Designing a minibinder against a thioredoxin domain-containing protein

The target, a thioredoxin domain-containing protein from Pseudomonadota: MALTMMTRLPVQAAEVGHPAPRFELPGRAGAISLDAYKGKVVYLDFWASWCGPCKQSFPWMNTMQERYRDQGLRVVAINVDQKSDDASSFLKDNPASFDIAFDPAGKTPLVYDNKGMPGSVLIGPDGKVLMVHSGFKQQERAELERRIQLALAAAGNAR

The starting binder: QRILSAEEVVERFKKLLEEAEKKGLKAVLHIRVRDRVYNIKARRRSGKMTTAEGGNIDPEYMERVLRLLAEDGVSEEDVSFSWEPLSEDVEFDQ

The predicted pose of the binder on its target:
């Protein structure tokens, strides 16, 4: 049925309770495809080198990946810089232990209806959206982590 | 039915941003692509652009988004350009 929808016609952007839009993008160590994370809880992040709050979210996402990796969390961050040097410079100053994908055309965040940076989407093991979140403020960290914990517990991968 | 090119959509939105800045408002573009409506809301302050959610956004990235939305042209009946009052935090940065 997804192949027969009016192609390019999302039911809604990344809407809670619906399948997350699919993507396949180049990454640092080969292609990054949403379908490859089936069975995992995915914290999907949209970022760019010009995004100030992304400097705050990256250390937190490293902590989330480390803390919950064995429980089935995968953090995936999609970059939209047109120049690869801008993305590389950011990553040098803000290292990422999680998967990085590159979308210099900016198409994937648009499909997800992401209106600013950072944007985040929590996706369950069945590929359905559990949460959509815009921005990143330090006071939101505890609530975002609780949403991750809830998703992992619901998936039966909690430990 | 008049068809706007991607270049015309970008130009009109940039002018809208300039006028919105003078009025202390945010620029709003609603654009229908097939059956989906996209809401693009932004303001400009001192040469920097922010979205309705706050934070800075690169103007070249915004133009890429607009060009993607309008790459095959857009009927005038499928776009609207308007202004809205600022929400709390963005207005106080003047």
């Amino acid at each position: 049925m997804a192949l027969t929808m009016m192609t390019r016609l999302p039911v809604q952007a990344a809407e809670v309770g619906h399948p997350a839009p699919r993507f396949e993008l180049p990454g640092r160590a080969g292609a990054i495809s949403l379908d490859a994370y089936k069975g995992k809880v995915v914290y999907l992040d949209f970022w760019a080198s010009w995004c100030g709050p992304c400097k705050q979210s990256f250390p937190w996402m490293n902590t989330m990946q480390e803390r919950y990796r064995d429980q089935g969390l995968r953090v995936v961050a999609i970059n939209v810089d047109q120049k690869s040097d801008d993305a590389s410079s950011f990553l040098k100053d803000n290292p990422a232990s999680f998967d990085i994908a590159f979308d210099p055309a900016g198409k994937t965040p648009l499909v997800y209806d992401n209106k600013g940076m950072p944007g985040s989407v929590l996706i369950g093991p069945d590929g359905k959206v559990l949460m959509v979140h815009s921005g990143f403020k330090q006071q939101e960290r505890a609530e975002l982590e609780r949403r991750i914990q809830l998703a992992l517990a619901a998936a039966g991968n909690a430990r | 039915q008049r068809i706007l090119s991607a270049e015309e959509v970008v130009e009109r939105f940039k002018k809208l941003l300039e006028e919105a800045e003078k009025k202390g408002l945010k620029a709003v573009l609603h654009i229908r692509v097939r059956d989906r409506v996209y809401n693009i809301k932004a303001r400009r302050r001192s040469g920097k652009m922010t979205t309705a959610e706050g934070g800075n956004i690169d103007p070249e990235y915004m133009e890429r988004v607009l060009r993607l939305l309008a790459e095959d042209g857009v009927s005038e009946e499928d776009v609207s350009f308007s202004w809205e009052p600022l929400s709390e935090d963005v207005e106080f940065d003047q």

All structures here were computed, and every gain, loss or tie in binding is an estimate rather than a measurement.

Step 1 made three mutations in the starting binder: R34G, E53R and V65Q. The loop residues R34 and E53 had grazed the target's M6–L9 stretch and its K115 and S134, respectively, while V65, on helix 2, had brushed target L110. Predicted binding showed no real change, so the start remained the working design. G34 made no steady contact, R53 rested on S134, and Q65 lay against L110 and hydrogen-bonded to the target's G106 backbone. Binder R36 lost its salt bridge to target D113, so gains and losses may have cancelled.

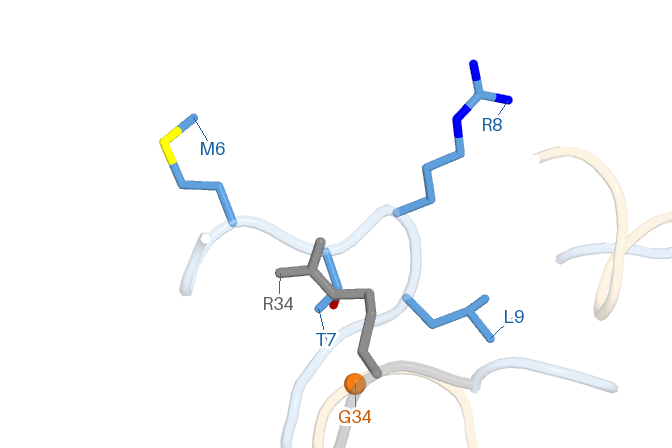
R34G beside target M6–L9, with the old side chain gray, the new one orange and target residues blue. Throughout, dashed lines are the polar contacts of just the one model drawn; the text counts only contacts that most of the models share.

Consider step 2, Y61Q. On helix 2, Y61 had packed against the target's W50, V80 and M117. Predicted affinity was sharply lowered, and the mutation was dropped. No reliable binding arrangement emerged, probably because a flexible, polar glutamine could not replace an aromatic ring on that hydrophobic patch.

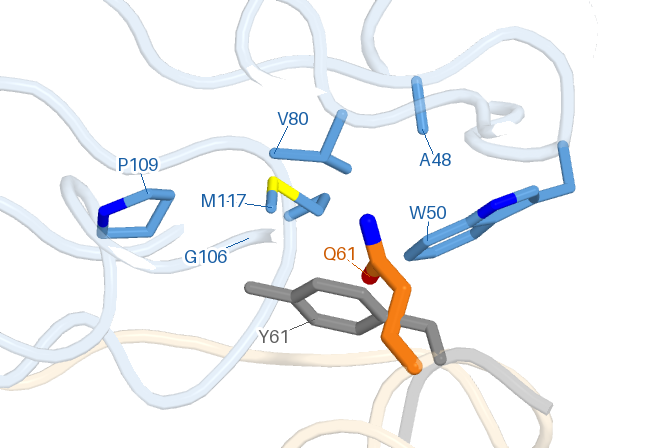
Y61Q, overlaid on the earlier pose, with target W50, V80 and M117.

Step 3 tested E53R alone, replacing the glutamate that skimmed target K115 and S134. After this mutation, the binder was expected to bind far more loosely, and it was set aside. Its placement became uncertain. Repulsion from K115 is a possible cause, although the same arginine had been tolerated alongside the other mutations of step 1.

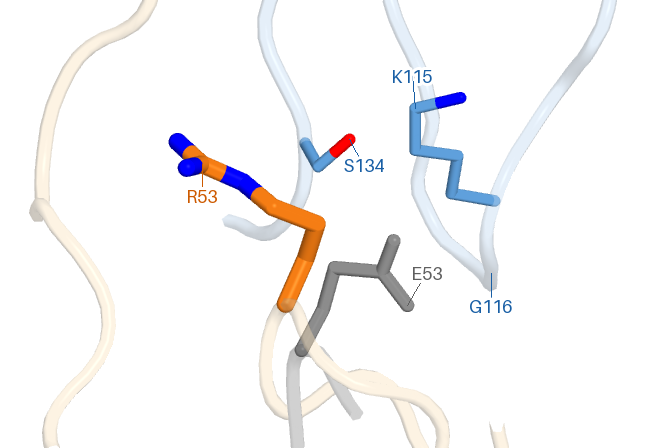
E53R near target K115, G116 and S134.

Step 4 was L68T, at a helix 2 leucine that covered the target's G106, K107 and L110. The modelled interface was much less stable, so leucine stayed. Threonine still reached K107 and L110 but not G106, and binder I57 lost contact with target W50. A shorter, more polar side chain presumably filled the space less well, and threonine also suits helices poorly.

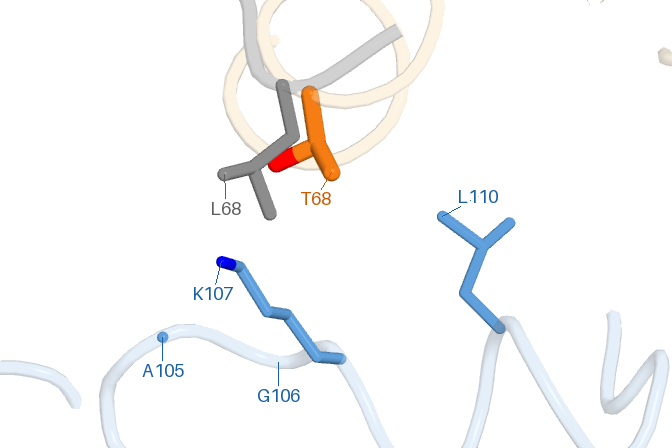
L68T with target G106, K107 and L110.

In step 5 we introduced R36G on strand 2. The arginine had touched target A13, hydrogen-bonded to the backbone of L110 and V111, and paired with D113. What we saw was far looser predicted binding, and the mutation was discarded. The binder adopted a different pose, with the G36 backbone hydrogen-bonded to target Q82. The arginine's polar contacts had likely helped fix its orientation.

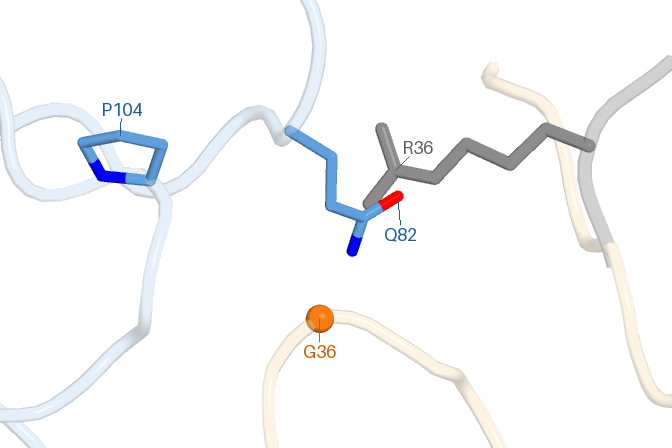
R36G near target Q82 and P104, with the old binder overlaid on the new pose.

Step 6, R34F, replaced the loop arginine that lightly touched target M6–L9. Here the computed call was that binding fell steeply, and the working design stood. F34 packed against target R8, and binder R64 gained a hydrogen bond to target Q82. These contacts did not explain the loss.

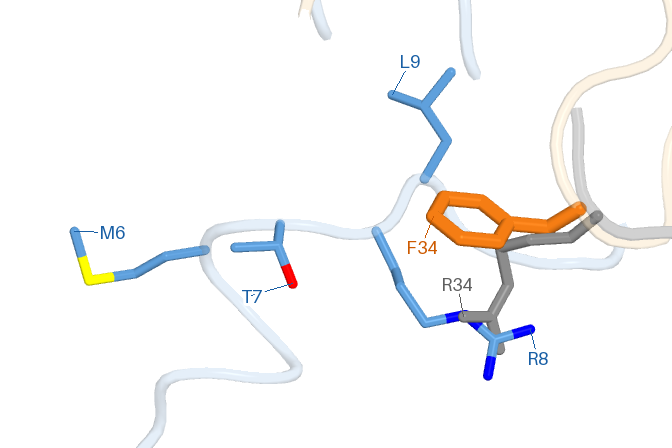
R34F beside target M6, T7, R8 and L9.

Step 7 tried D58F, where a loop aspartate lay against target W50. The prediction was a large regression from the working design, and aspartate was retained. No dependable pose was found. The ring may have been too bulky, or the aspartate may have helped shape the loop leading into helix 2.

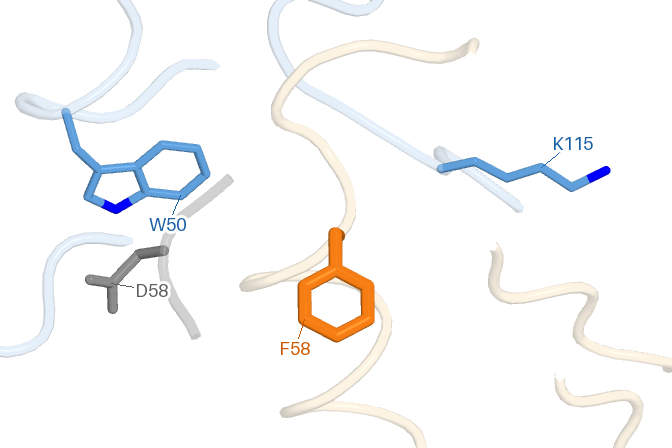
D58F, overlaid on the earlier pose, with target W50 and K115.

Consider step 8, which combined H30R, E53D and I57M. H30, on strand 1, had no lasting target contact, E53 skimmed target K115 and S134, and the loop residue I57 rested on target W50. Predicted affinity was raised, and this became the working design. R30 remained off the interface, and M57 only brushed target W50, K115 and G116. D53 settled against K115 and S134, hydrogen-bonding to the serine. The shorter acid plausibly fitted better, but no single mutation could be credited.

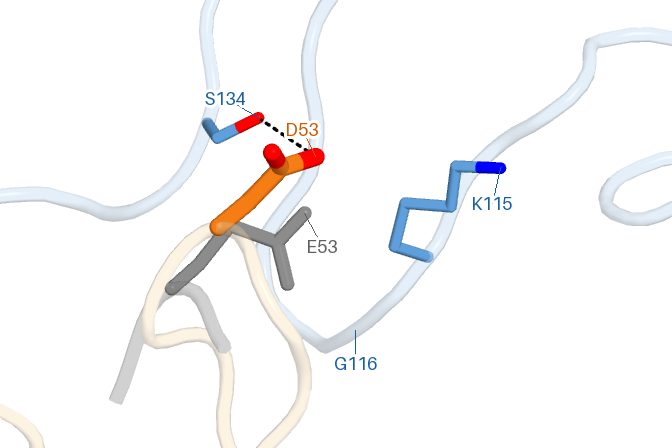
E53D with target K115, G116 and S134.

Step 9 paired R64F with L68A on helix 2. R64 had hydrogen-bonded to the target backbone at V80 and P104, and L68 had covered target K107 and L110. After these mutations, the binder was predicted to bind much more loosely, and neither was kept. The complex could not be placed with confidence. Phenylalanine cannot donate those hydrogen bonds and alanine offers little packing surface, so either could have been responsible.

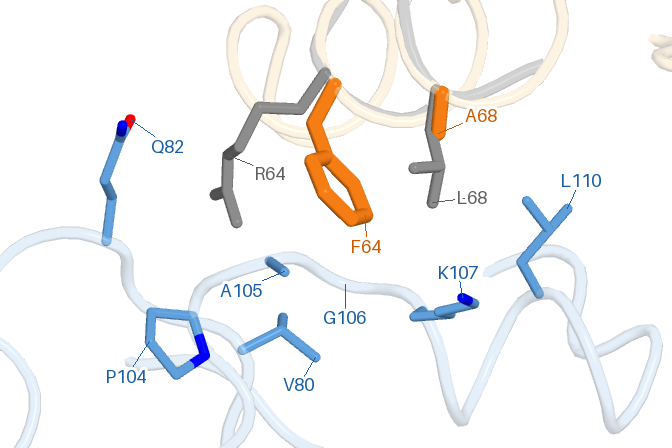
R64F and L68A, overlaid on the earlier pose, with target V80, P104, K107 and L110.

Step 10 brought G55K, E91S and F92M together. G55, on strand 4, had just reached target G116 and M117, while the two helix 3 residues had no steady target contact. The modelled interface was far less stable, and all three were dropped. No clear pose remained. Lysine may have crowded a close approach to the target, though the helix 3 changes could also have disturbed the binder's fold.

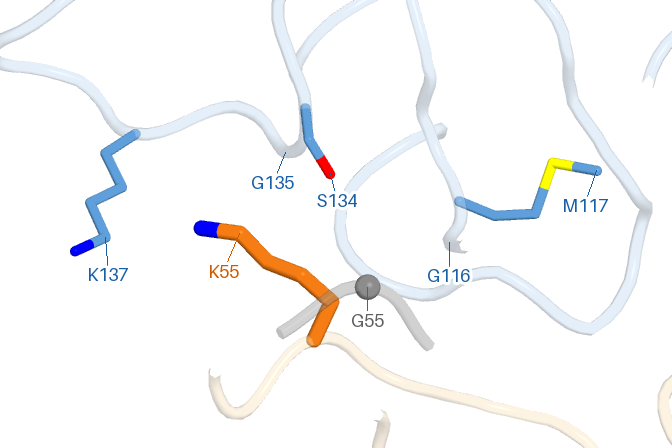
G55K near target G116, M117 and S134.

In step 11 we introduced D58S and Y61F. Both original residues touched target W50, and Y61 also met V80 and M117. We saw much looser predicted binding, and the pair was rejected. Yet both replacements kept those contacts, and F61 added target P109. Binder N56 gained contacts with W50 and the M117 backbone, and binder E60 with target Q82. The contacts left the decline unexplained, although the missing carboxylate or hydroxyl may have mattered.

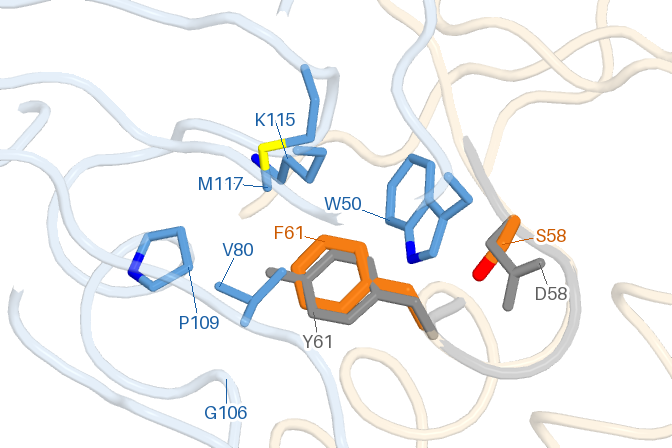
D58S and Y61F with target W50, V80, P109 and M117.

Step 12 reversed two charges with R34E and E60K, in a loop and on helix 2. Neither residue steadily touched the target in the working design. The computed call was that binding stayed about flat, and the pair was not adopted. The new side chains made no steady contact either, which probably explained the small effect.

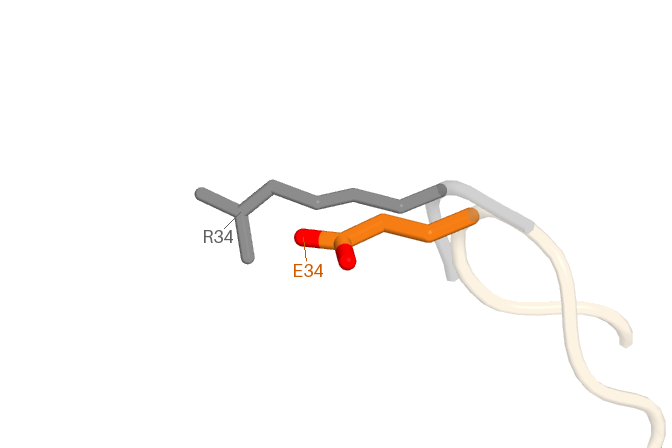
R34E, with no target residue close enough to be drawn.

Step 13 combined R36L, Y38M and N56R. On strand 2, R36 had touched target A13 and bonded to the L110 and V111 backbone, while Y38 lay on L110. On strand 4, N56 had rested on target P53 and shared a backbone hydrogen bond with M117. The prediction was a major regression, and the working design was unchanged. The pose was unreliable. Losing the arginine's hydrogen bonds would fit step 5, but the other mutations could also have contributed.

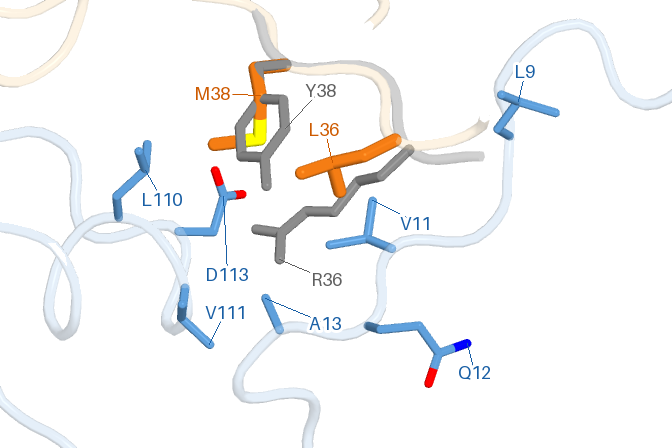
R36L and Y38M, overlaid on the earlier pose, with target A13, L110, V111 and D113.

Consider step 14, V65Q alone, at the helix 2 valine now packed against target L110. Predicted affinity was raised, and Q65 joined the working design. It too packed on L110, with no new contact to explain the gain. Glutamine favors helices more than valine does, and its amide could reach the target's G106 backbone, as in step 1, so either property may have helped.

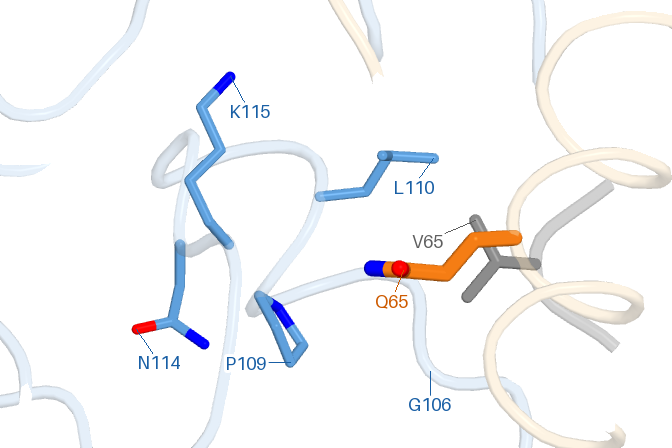
V65Q with target G106, P109 and L110.

Step 15 made two loop mutations, R34Q and D58E. R34 now rested on target M6, and D58 on target W50. After these changes, the binder was expected to bind more loosely, and neither was carried forward. Q34 only grazed target R8, while E58 stayed on W50. Binder R64 gained contact with target Q82, but N56 lost target P53. The longer acid may have shifted the loop, though its effect was not isolated.

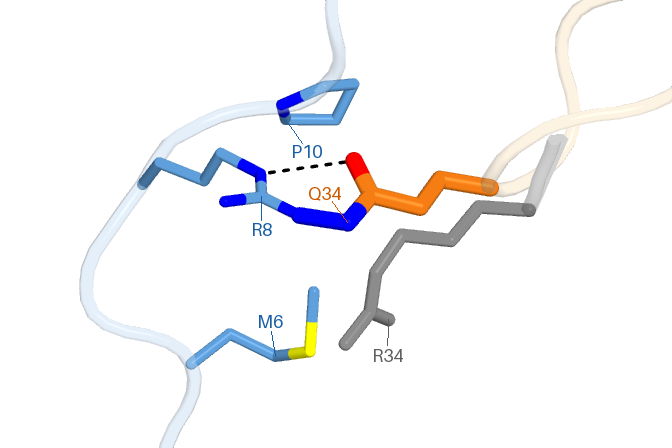
R34Q near target M6, R8 and P10.

Step 16 joined T51N with Y61D. T51, on strand 3, had leaned on target K115, and Y61 on target W50, V80 and M117. The modelled interface was much less stable, so both original residues stayed. No convincing pose was obtained. A charge on that hydrophobic patch was the likelier cause, in keeping with step 2, but T51N was never tested alone.

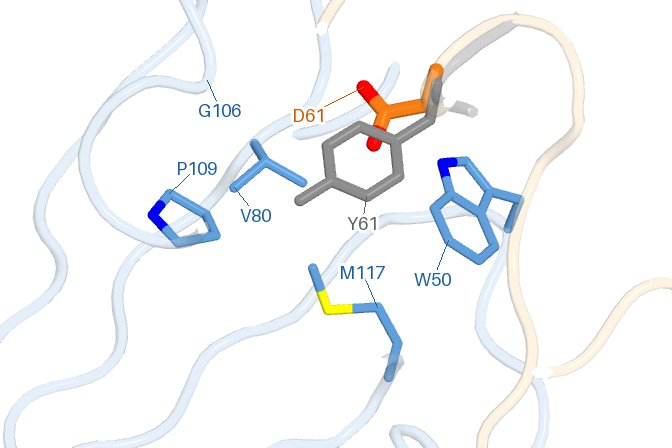
Y61D with target W50, V80 and M117.

In step 17 we introduced K26L and L69I. K26, on strand 1, had no steady target contact, and L69, on helix 2, packed against target L110. We saw tighter predicted binding, and both mutations were kept. L26 stayed off the interface and I69 remained on L110. Binder M57 settled onto target K115, and R64 gained packing and a hydrogen bond with target Q82. Meanwhile, R36 and R64 lost their hydrogen bonds to the V111 and P104 backbone, respectively. A subtle reseating may have helped, but the two mutations could not be separated.

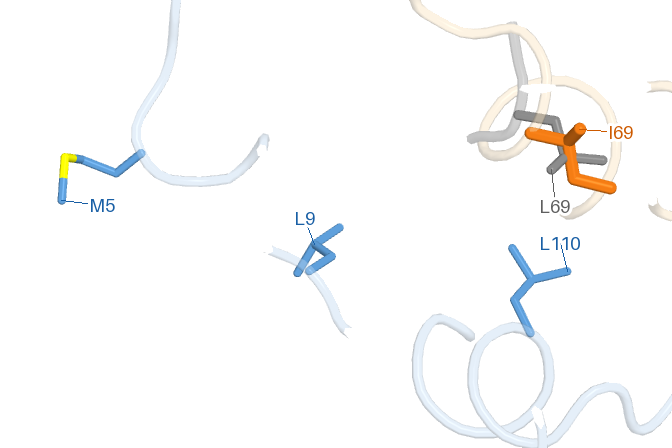
L69I with target M5, L9 and L110.

The best design overall carried K26L, H30R, E53D, I57M, V65Q and L69I. Its interface was confidently modelled, and it was predicted to bind far better than the start.

Its sequence: QRILSAEEVVERFKKLLEEAEKKGLLAVLRIRVRDRVYNIKARRRSGKMTTADGGNMDPEYMERQLRLIAEDGVSEEDVSFSWEPLSEDVEFDQ

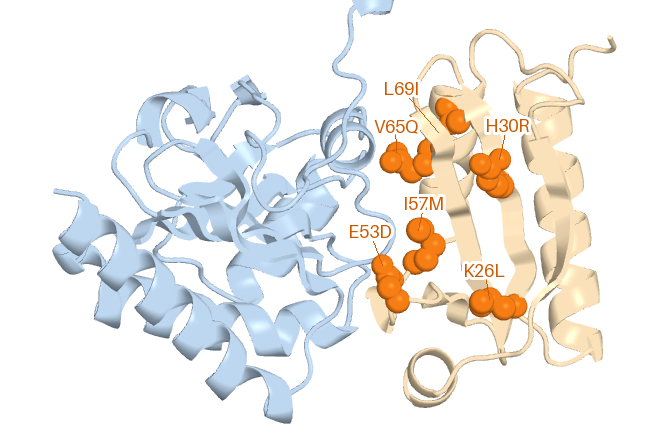
The final complex, with the target pale blue, the binder pale orange and the mutated side chains as orange spheres.

For this target, the predictions favored tyrosine at binder position 61, covering target W50, V80 and M117, and hydrophobic L68 and I69 against target L110. Beside them, Q65 packed on L110 and, in the final model, hydrogen-bonded to the G106 backbone. Two arginines supplied polar anchors: R36 to the target's L110 backbone and D113, and R64 to its V80 backbone and Q82. The favored design also placed short acids at 53, by target S134, and at 58, by W50, with T51 and M57 on target K115 and the N56 backbone bonded to M117.

The predictions argued against glutamine at 61, threonine at 68, glycine at 36, phenylalanine at 34 or 58, and arginine at 53 on its own. Other changes at 36, 55, 58, 61, 64 and 68 fared poorly in combination, which made them suspects only. Added contacts did not by themselves ensure better predicted binding.